Shaping a minibinder against a RelE family toxin

A lone tryptophan sits on a strand near the start of the target, a type II toxin-antitoxin system RelE family toxin from Nonomuraea glycinis. Beside it lies a helical surface of mixed hydrophobic and charged side chains. The binder is a 67-residue miniprotein.

Target sequence: MTLRTIIWEPPTHEIATQMPERVRRLLLTLVADLATGPIPPKDALSDAHIPEAYEIHTSQLTVKFTIYDDEVRVLVLRSNS

Starting binder: NKKKKIKKKLKKLIKKVVKKLKEYKGFLSDDDITYLAFPIIEKILPEDEKKYKDLIYKLVKEIVKEQ

Here is the predicted structure of the unmutated complex.
Amino acid sequence: MTLRTIIWEPPTHEIATQMPERVRRLLLTLVADLATGPIPPKDALSDAHIPEAYEIHTSQLTVKFTIYDDEVRVLVLRSNS
Amino acid sequence: NKKKKIKKKLKKLIKKVVKKLKEYKGFLSDDDITYLAFPIIEKILPEDEKKYKDLIYKLVKEIVKEQ
């Protein structure tokens, strides 16, 4: 049984609070998957400004994060309106 | 009985998970924490224990509210 520590960078707090409930549910499901699941393939990495960062794009939201064996860190959130 | 043993096991696991999530109180509501904790608990549990979904959800809500 392994649960990664979830760290929410401070700028993401207000964005998550302001998301419509439906979008926030999707966000929380994604974060739960990241906290308990396998590390994603490297081809999901973003550009070099945030080394080893991953990015997930859906029609409702974009999440930038880093993920290691013991930690997932949510760096940037965007909600599509 | 076996149901009481499972309930005690679930409570212990759920408290551990909720404690980690409550570190971010202030921007996540109790409903948000519940919504995050429930799928985490389901993914951590062995397959034969996942049949207790209703009990797990009830315990998660209860424990989030208590903490």

All structures and effects on binding here are computed, not measured. Each trial makes replacements in the baseline, the best design so far, and is compared with it.

Trial 1 makes Leu28→Arg in the binder's loop, with Tyr35→Phe and Ile44→Val in its second helix. Tyr35 rests against target Arg25, while binder Leu28 and Ile44 only graze the target. Does this set strengthen the binder's hold? No, predicted binding is far weaker, and the baseline stays. No reliable bound arrangement emerges, so there are no contacts to show which replacement is responsible.

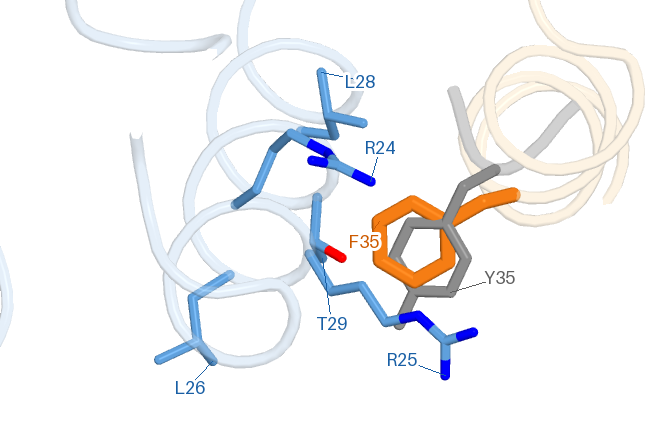
Tyr35→Phe near target Arg25 and Leu28, with the old side chain in gray, the new one in orange and target residues in blue. Each close-up shows one of several predicted models, with close polar atoms joined by dashes; the description keeps to bonds found in a majority of the models.

Trial 2 pairs Tyr24→Thr in the first helix with Ile44→Leu. Tyr24 lies against target Ile6, Ile7 and Trp8 and hydrogen-bonds to the Ile6 backbone; Ile44 brushes target Met1 and Leu3. Does the pair do anything to binding? Yes, it strengthens predicted binding, and both replacements enter the baseline. Thr24 keeps only the Trp8 contact, but Leu44 settles against Met1, and binder Lys20 meets target Thr5. Shedding a bulky ring may let the helix sit better, though the leucine could equally explain the gain.

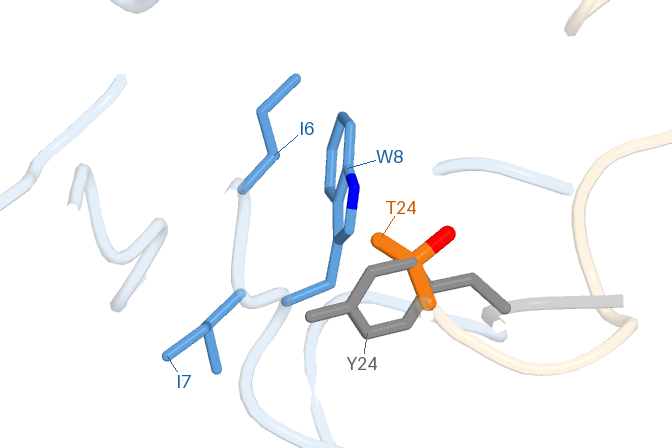
Tyr24→Thr beside target Ile6, Ile7 and Trp8.

Trial 3 brings Asp32→Tyr and Pro39→Met to the second helix. Asp32 forms a salt bridge with target Arg24 and touches target Leu28, while Pro39 skims target Ala32. Is binding compromised? Yes, severely in the prediction, and neither is kept. The model finds no convincing complex. Tyrosine cannot supply the charge that pairs with Arg24, a plausible cause, but methionine also changes the helix's surface.

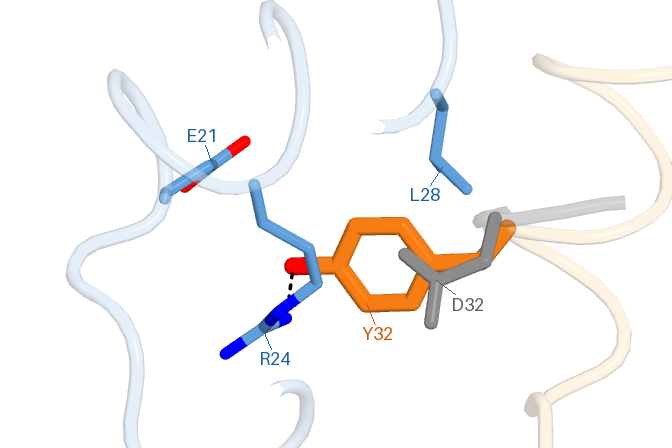
Asp32→Tyr near target Glu21, Arg24 and Leu28.

Trial 4 combines Tyr35→His and Lys43→Arg, both in the second helix. Tyr35 lies against target Arg25 and Leu28, and Lys43 forms a salt bridge with target Asp33. Do they tighten the hold? Yes, predicted binding is much stronger, and both carry forward. His35 hydrogen-bonds to Arg25, while Arg43 keeps the bridge and nestles against Asp33 and target Thr36. Binder Asp31 now pairs with Arg25 too, despite approaching the like-charged target Glu21. Better polar pairing along the target helix probably helps, though the credit cannot be divided.

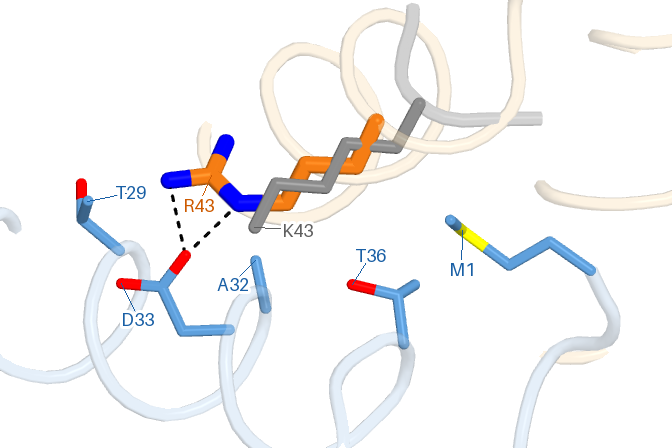
Lys43→Arg near target Asp33 and Thr36.

Trial 5 makes only Arg43→Asn, removing the side chain that pairs with target Asp33 and leans on target Thr36. Does this affect binding at all? Yes, predicted binding strengthens, and Asn43 joins the baseline. It hydrogen-bonds to both Asp33 and Thr36 and stays snug against Thr36, although binder His35 loses its hydrogen bond to target Arg25. A compact amide, able to donate and accept hydrogen bonds, seems to suit this spot better than a long, charged side chain.

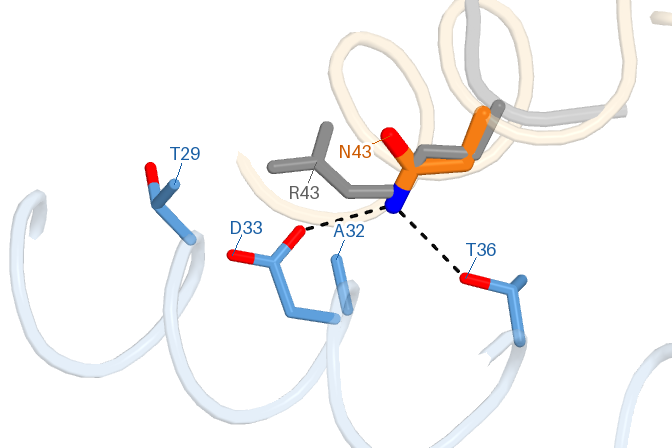
Arg43→Asn beside target Asp33 and Thr36.

Trial 6 tries Pro39→Val, where the proline now rests on target Thr29 and Ala32. Does this compromise binding? No, predicted binding is about the same, and the baseline keeps its proline. Valine touches only Ala32. Binder His35 gains hydrogen bonds to target Thr29 and the Arg25 backbone, plus contact with target Leu28. Meanwhile binder Asp31 leaves target Arg25 and Glu21, and binder Leu36 leaves target Val31. These shifts may simply cancel.

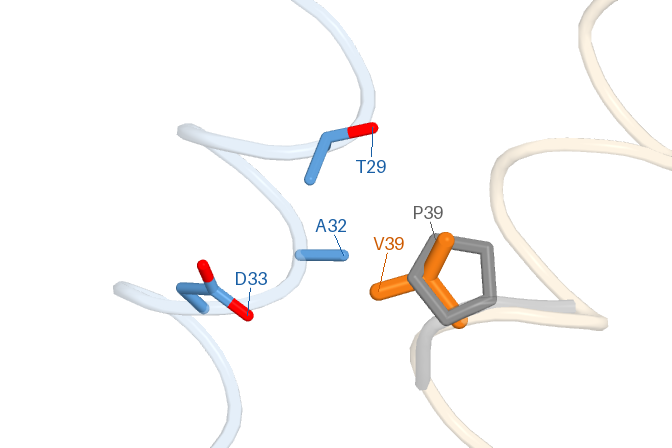
Pro39→Val near target Thr29, Ala32 and Asp33.

Trial 7 makes Lys20→Gln in the first helix, Lys25→Ser in the loop and Leu36→Phe in the second helix. Lys20 touches target Leu3 and hydrogen-bonds to its backbone, Lys25 has no steady partner, and Leu36 sits among target Ile6, Leu28, Val31 and Ala32. Does the set strengthen the hold? Yes, predicted binding improves, and all three are adopted. Gln20 stays on Leu3 and bonds to the target Arg4 backbone. Ser25 hydrogen-bonds to target Trp8, and Phe36 reaches Trp8 while keeping the leucine's partners. Binder Phe27 meets target Thr17 and the two chains' Leu28 side chains come together, though binder Ile40 leaves target Thr36. The ring may fill the hydrophobic patch better while the serine secures the loop.

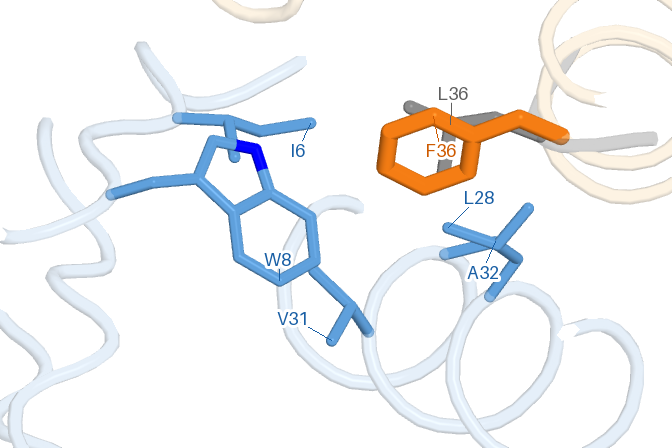
Leu36→Phe among target Ile6, Trp8, Leu28, Val31 and Ala32.

Trial 8 introduces Leu28→Ala, Asp31→Ser and Phe36→Met. Binder Leu28 touches target Leu28, Asp31 pairs with target Arg25 near Glu21, and Phe36 fills the hydrophobic patch. Do these make any difference? Yes, predicted binding weakens greatly, and all are dropped. Ala28 has no lasting contact, Ser31 trades the salt bridge for a hydrogen bond, and Met36 reaches only target Leu28 and Val31. Thinner packing and the lost charge pair probably outweigh any relief from repulsion by Glu21.

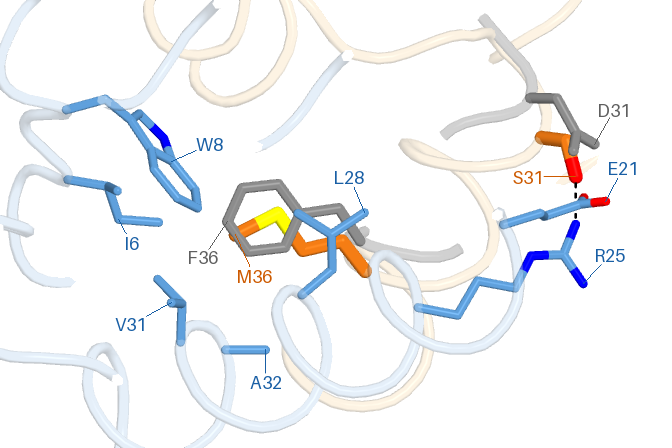
Phe36→Met and Asp31→Ser, with target Trp8, Glu21, Arg25, Leu28 and Val31.

Trial 9 makes Ser25→Leu, replacing the loop residue that hydrogen-bonds to target Trp8. Does binding suffer? Yes, it is predicted to weaken, so serine stays. Leucine lies against Trp8 without the hydrogen bond, binder Phe27 loses target Thr17, and the Leu28 side chains part. This suggests that the small polar residue positions the loop in a way that hydrophobic contact cannot.

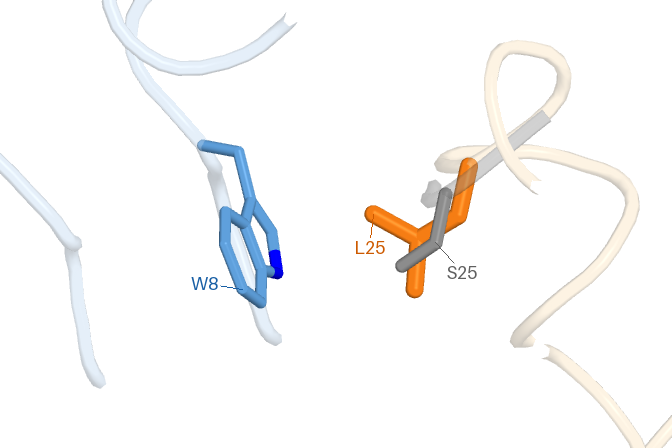
Ser25→Leu beside target Trp8.

Trial 10 couples Thr24→Val with Asn43→Trp. Thr24 now only brushes target Ile6 and Trp8, while Asn43 hydrogen-bonds to target Asp33 and Thr36. Is the hold any stronger? No, predicted binding is far weaker, and the baseline stands. No dependable complex forms in the model. Valine is about the size of threonine, so the large indole at a polar spot is the likelier cause, though neither replacement is tried alone.

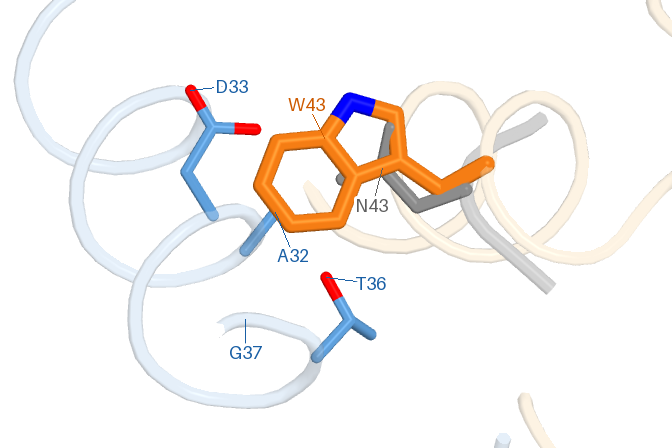
Asn43→Trp, laid onto the earlier design's pose, near target Asp33 and Thr36.

Trial 11 makes Ser25→Arg and His35→Leu. Ser25 bonds to target Trp8, and His35 rests against target Arg25. Does the pair alter binding? Yes, predicted binding falls sharply, and neither is retained. Leu35 still touches that arginine, but the binder's new Arg25 finds no steady partner, and the Leu28 side chains separate again. The lost Trp8 bond probably contributes, and leucine may be a poorer neighbor than histidine for a charged group.

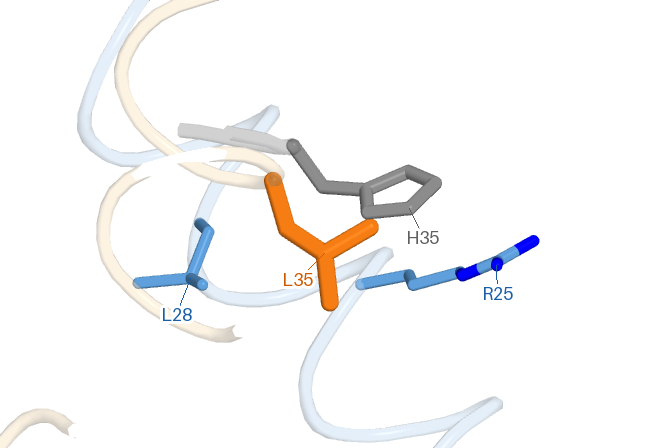
His35→Leu beside target Arg25 and Leu28.

Trial 12 makes Val17→Phe in the first helix and Leu44→Glu in the second. Val17 touches target Leu3, and Leu44 touches target Met1 and Thr36. Do they compromise binding? Yes, the predicted loss is large, and the baseline is unchanged. Phe17 still meets Leu3, while Glu44 keeps only Met1. Binder Gln20 loses its bond to the target Arg4 backbone, and binder Ile40 takes over from Asn43 in packing against Thr36. Extra bulk, or a charge in hydrophobic surroundings, may unsettle this end of the interface.

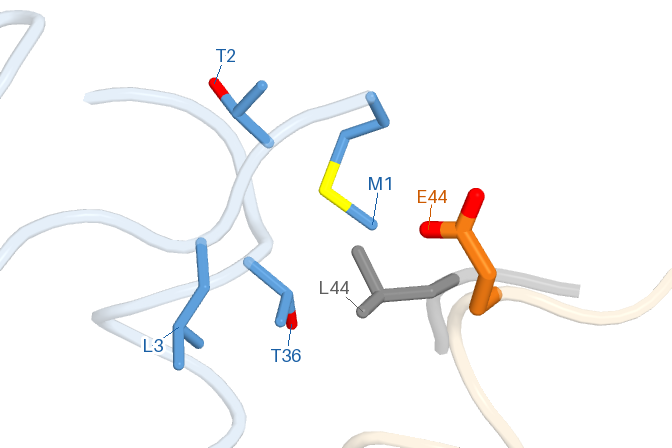
Leu44→Glu near target Met1, Leu3 and Thr36.

Trial 13 combines Phe27→Val in the loop with Phe36→Met. Phe27 spans target Trp8, His13 and Thr17, and Phe36 covers the patch from target Ile6 to Ala32. Do these improve the hold? No, predicted binding is much weaker, and both rings stay. Val27 reaches only His13, Met36 misses Ala32, and binder Val17 leaves target Leu3. The smaller side chains probably cover too little surface, although their shares of the loss are unknown.

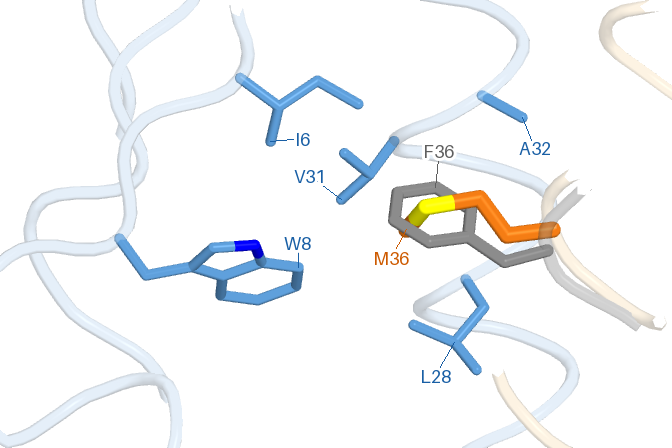
Phe36→Met among target Ile6, Trp8, Leu28, Val31 and Ala32.

Trial 14 makes Ser25→Lys, returning the starting residue to the position that bonds to target Trp8. Does it matter for binding? Yes, predicted binding weakens, and serine is retained. Lysine makes no steady contact and the Leu28 side chains part, although binder Pro39 gains target Thr29. This isolated reversal suggests that Ser25 supplies some of the gain in trial 7.

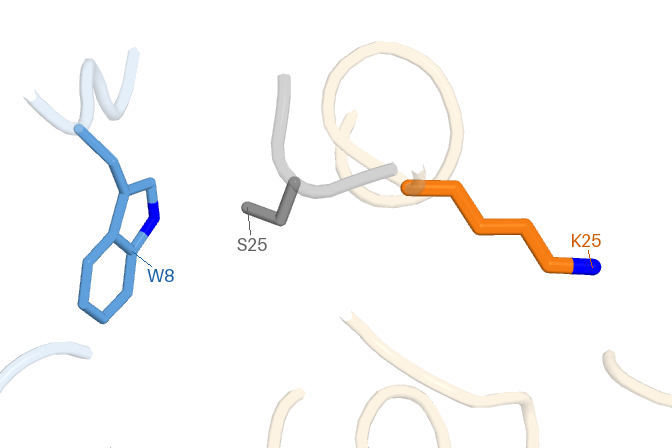
Ser25→Lys beside target Trp8.

Trial 15 pairs Phe27→Leu with Ile40→Val. Phe27 lies on target Trp8, His13 and Thr17, and Ile40, in the second helix, on target Leu3 and Ala32. Is binding impaired? Yes, it is predicted to be weaker, and the pair is set aside. Val40 keeps both partners, but Leu27 exchanges Trp8 and Thr17 for target Glu14. The backbones of binder Gly26 and Leu27 hydrogen-bond to His13, while binder Val17 loses Leu3. The loop appears to shift toward His13, and its new bonds may not repay the lost aromatic packing.

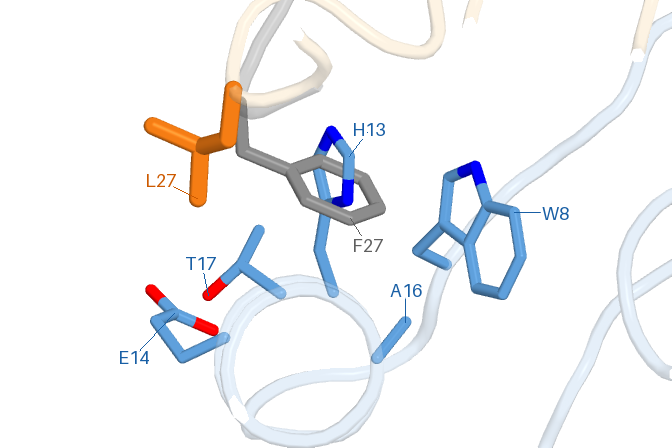
Phe27→Leu near target Trp8, His13, Glu14 and Thr17.

Trial 16 makes Gln20→Leu, Leu28→Gly and Asn43→Ser. Gln20 touches target Leu3 and bonds to the target Arg4 backbone, binder Leu28 meets target Leu28, and Asn43 bonds to target Asp33 and Thr36. Does the set strengthen binding? No, predicted binding is far weaker, and nothing carries forward. The model cannot place the binder with confidence. Disturbing widely separated anchors together may be too much, but no single replacement can be blamed.

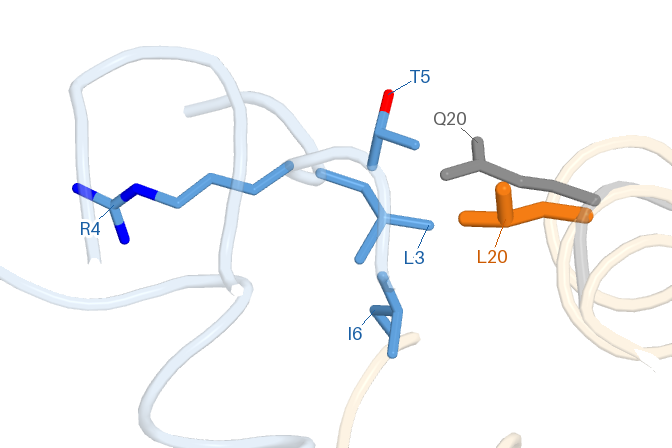
Gln20→Leu, laid onto the earlier design's pose, near target Leu3 and Arg4.

Trial 17 tries Phe38→Tyr at a second-helix position with no steady target contact. Does it do anything to binding? Not really, the predicted effect is neutral, and the baseline keeps Phe38. Tyrosine also stays clear of the target, which probably explains the indifference, even though binder Val17 loses target Leu3.

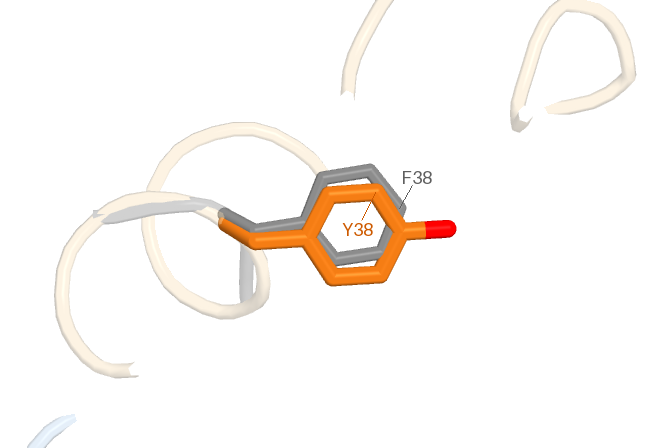
Phe38→Tyr, with no target residue close enough to be drawn.

Trial 18 makes Ser25→Leu and Phe27→Tyr. Ser25 bonds to target Trp8, and Phe27 rests on target Trp8, His13 and Thr17. Do they compromise binding? Yes, predicted binding is far weaker, and both are discarded. Leu25 touches Trp8 without bonding to it. Tyr27 hydrogen-bonds to His13 and keeps Thr17 but leaves Trp8, and binder Gln20 loses its bond to target Arg4. Since Ser25→Leu alone costs less, the tyrosine probably adds to the loss, perhaps by drawing the ring away from Trp8.

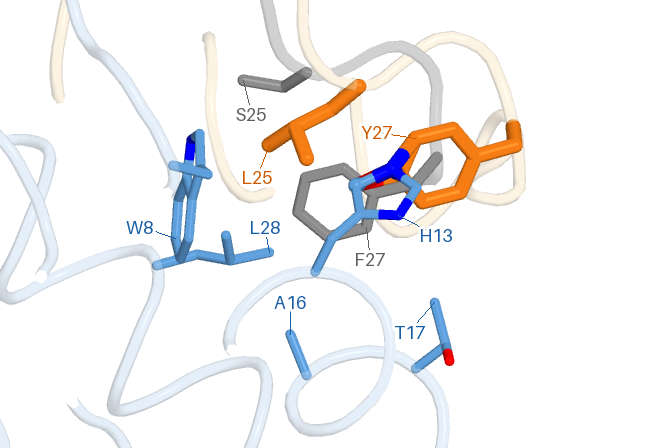
Phe27→Tyr and Ser25→Leu near target Trp8, His13 and Thr17.

The best design overall comes from trial 7. It carries Lys20→Gln, Tyr24→Thr, Lys25→Ser, Tyr35→His, Leu36→Phe, Lys43→Asn and Ile44→Leu. Its interface is modeled with confidence, and its predicted binding is far stronger than the starting binder's.

Final binder: NKKKKIKKKLKKLIKKVVKQLKETSGFLSDDDITHFAFPIIENLLPEDEKKYKDLIYKLVKEIVKEQ

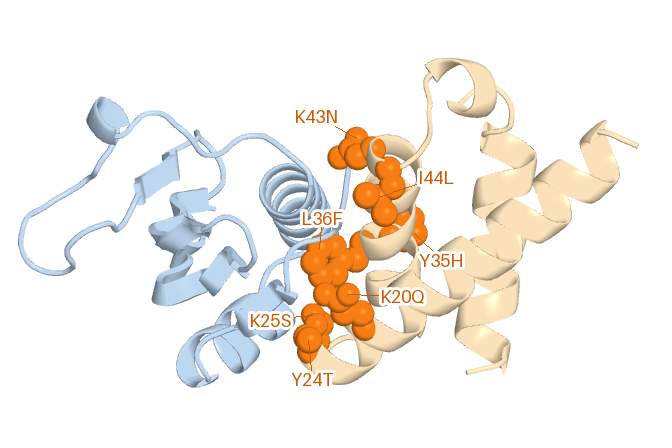
The whole final complex, with the target in pale blue, the binder in pale orange and side chains that differ from the start as orange spheres.

The predictions favor a binder that surrounds target Trp8, with a small hydrogen-bonding serine at binder position 25 and phenylalanines at 27 and 36. The first ring extends to target His13 and Thr17, and the second to target Ile6, Leu28, Val31 and Ala32. Aliphatic side chains at binder positions 17, 28, 40 and 44 complete the hydrophobic surface, with proline or valine at 39. Around it, the predictions favor polar partners: binder Gln20 for the target Arg4 backbone, Asp32 for target Arg24, Asp31 and His35 for target Arg25, and Asn43 for target Asp33 and Thr36.

The clearest thing to avoid is a long or hydrophobic side chain at binder position 25. Predicted binding also falls in designs that replace either interface phenylalanine, remove either aspartate or binder Leu28, or put bulk at 17, tryptophan at 43 or a charge at 44. Those warnings are less certain, because each of these replacements comes with others.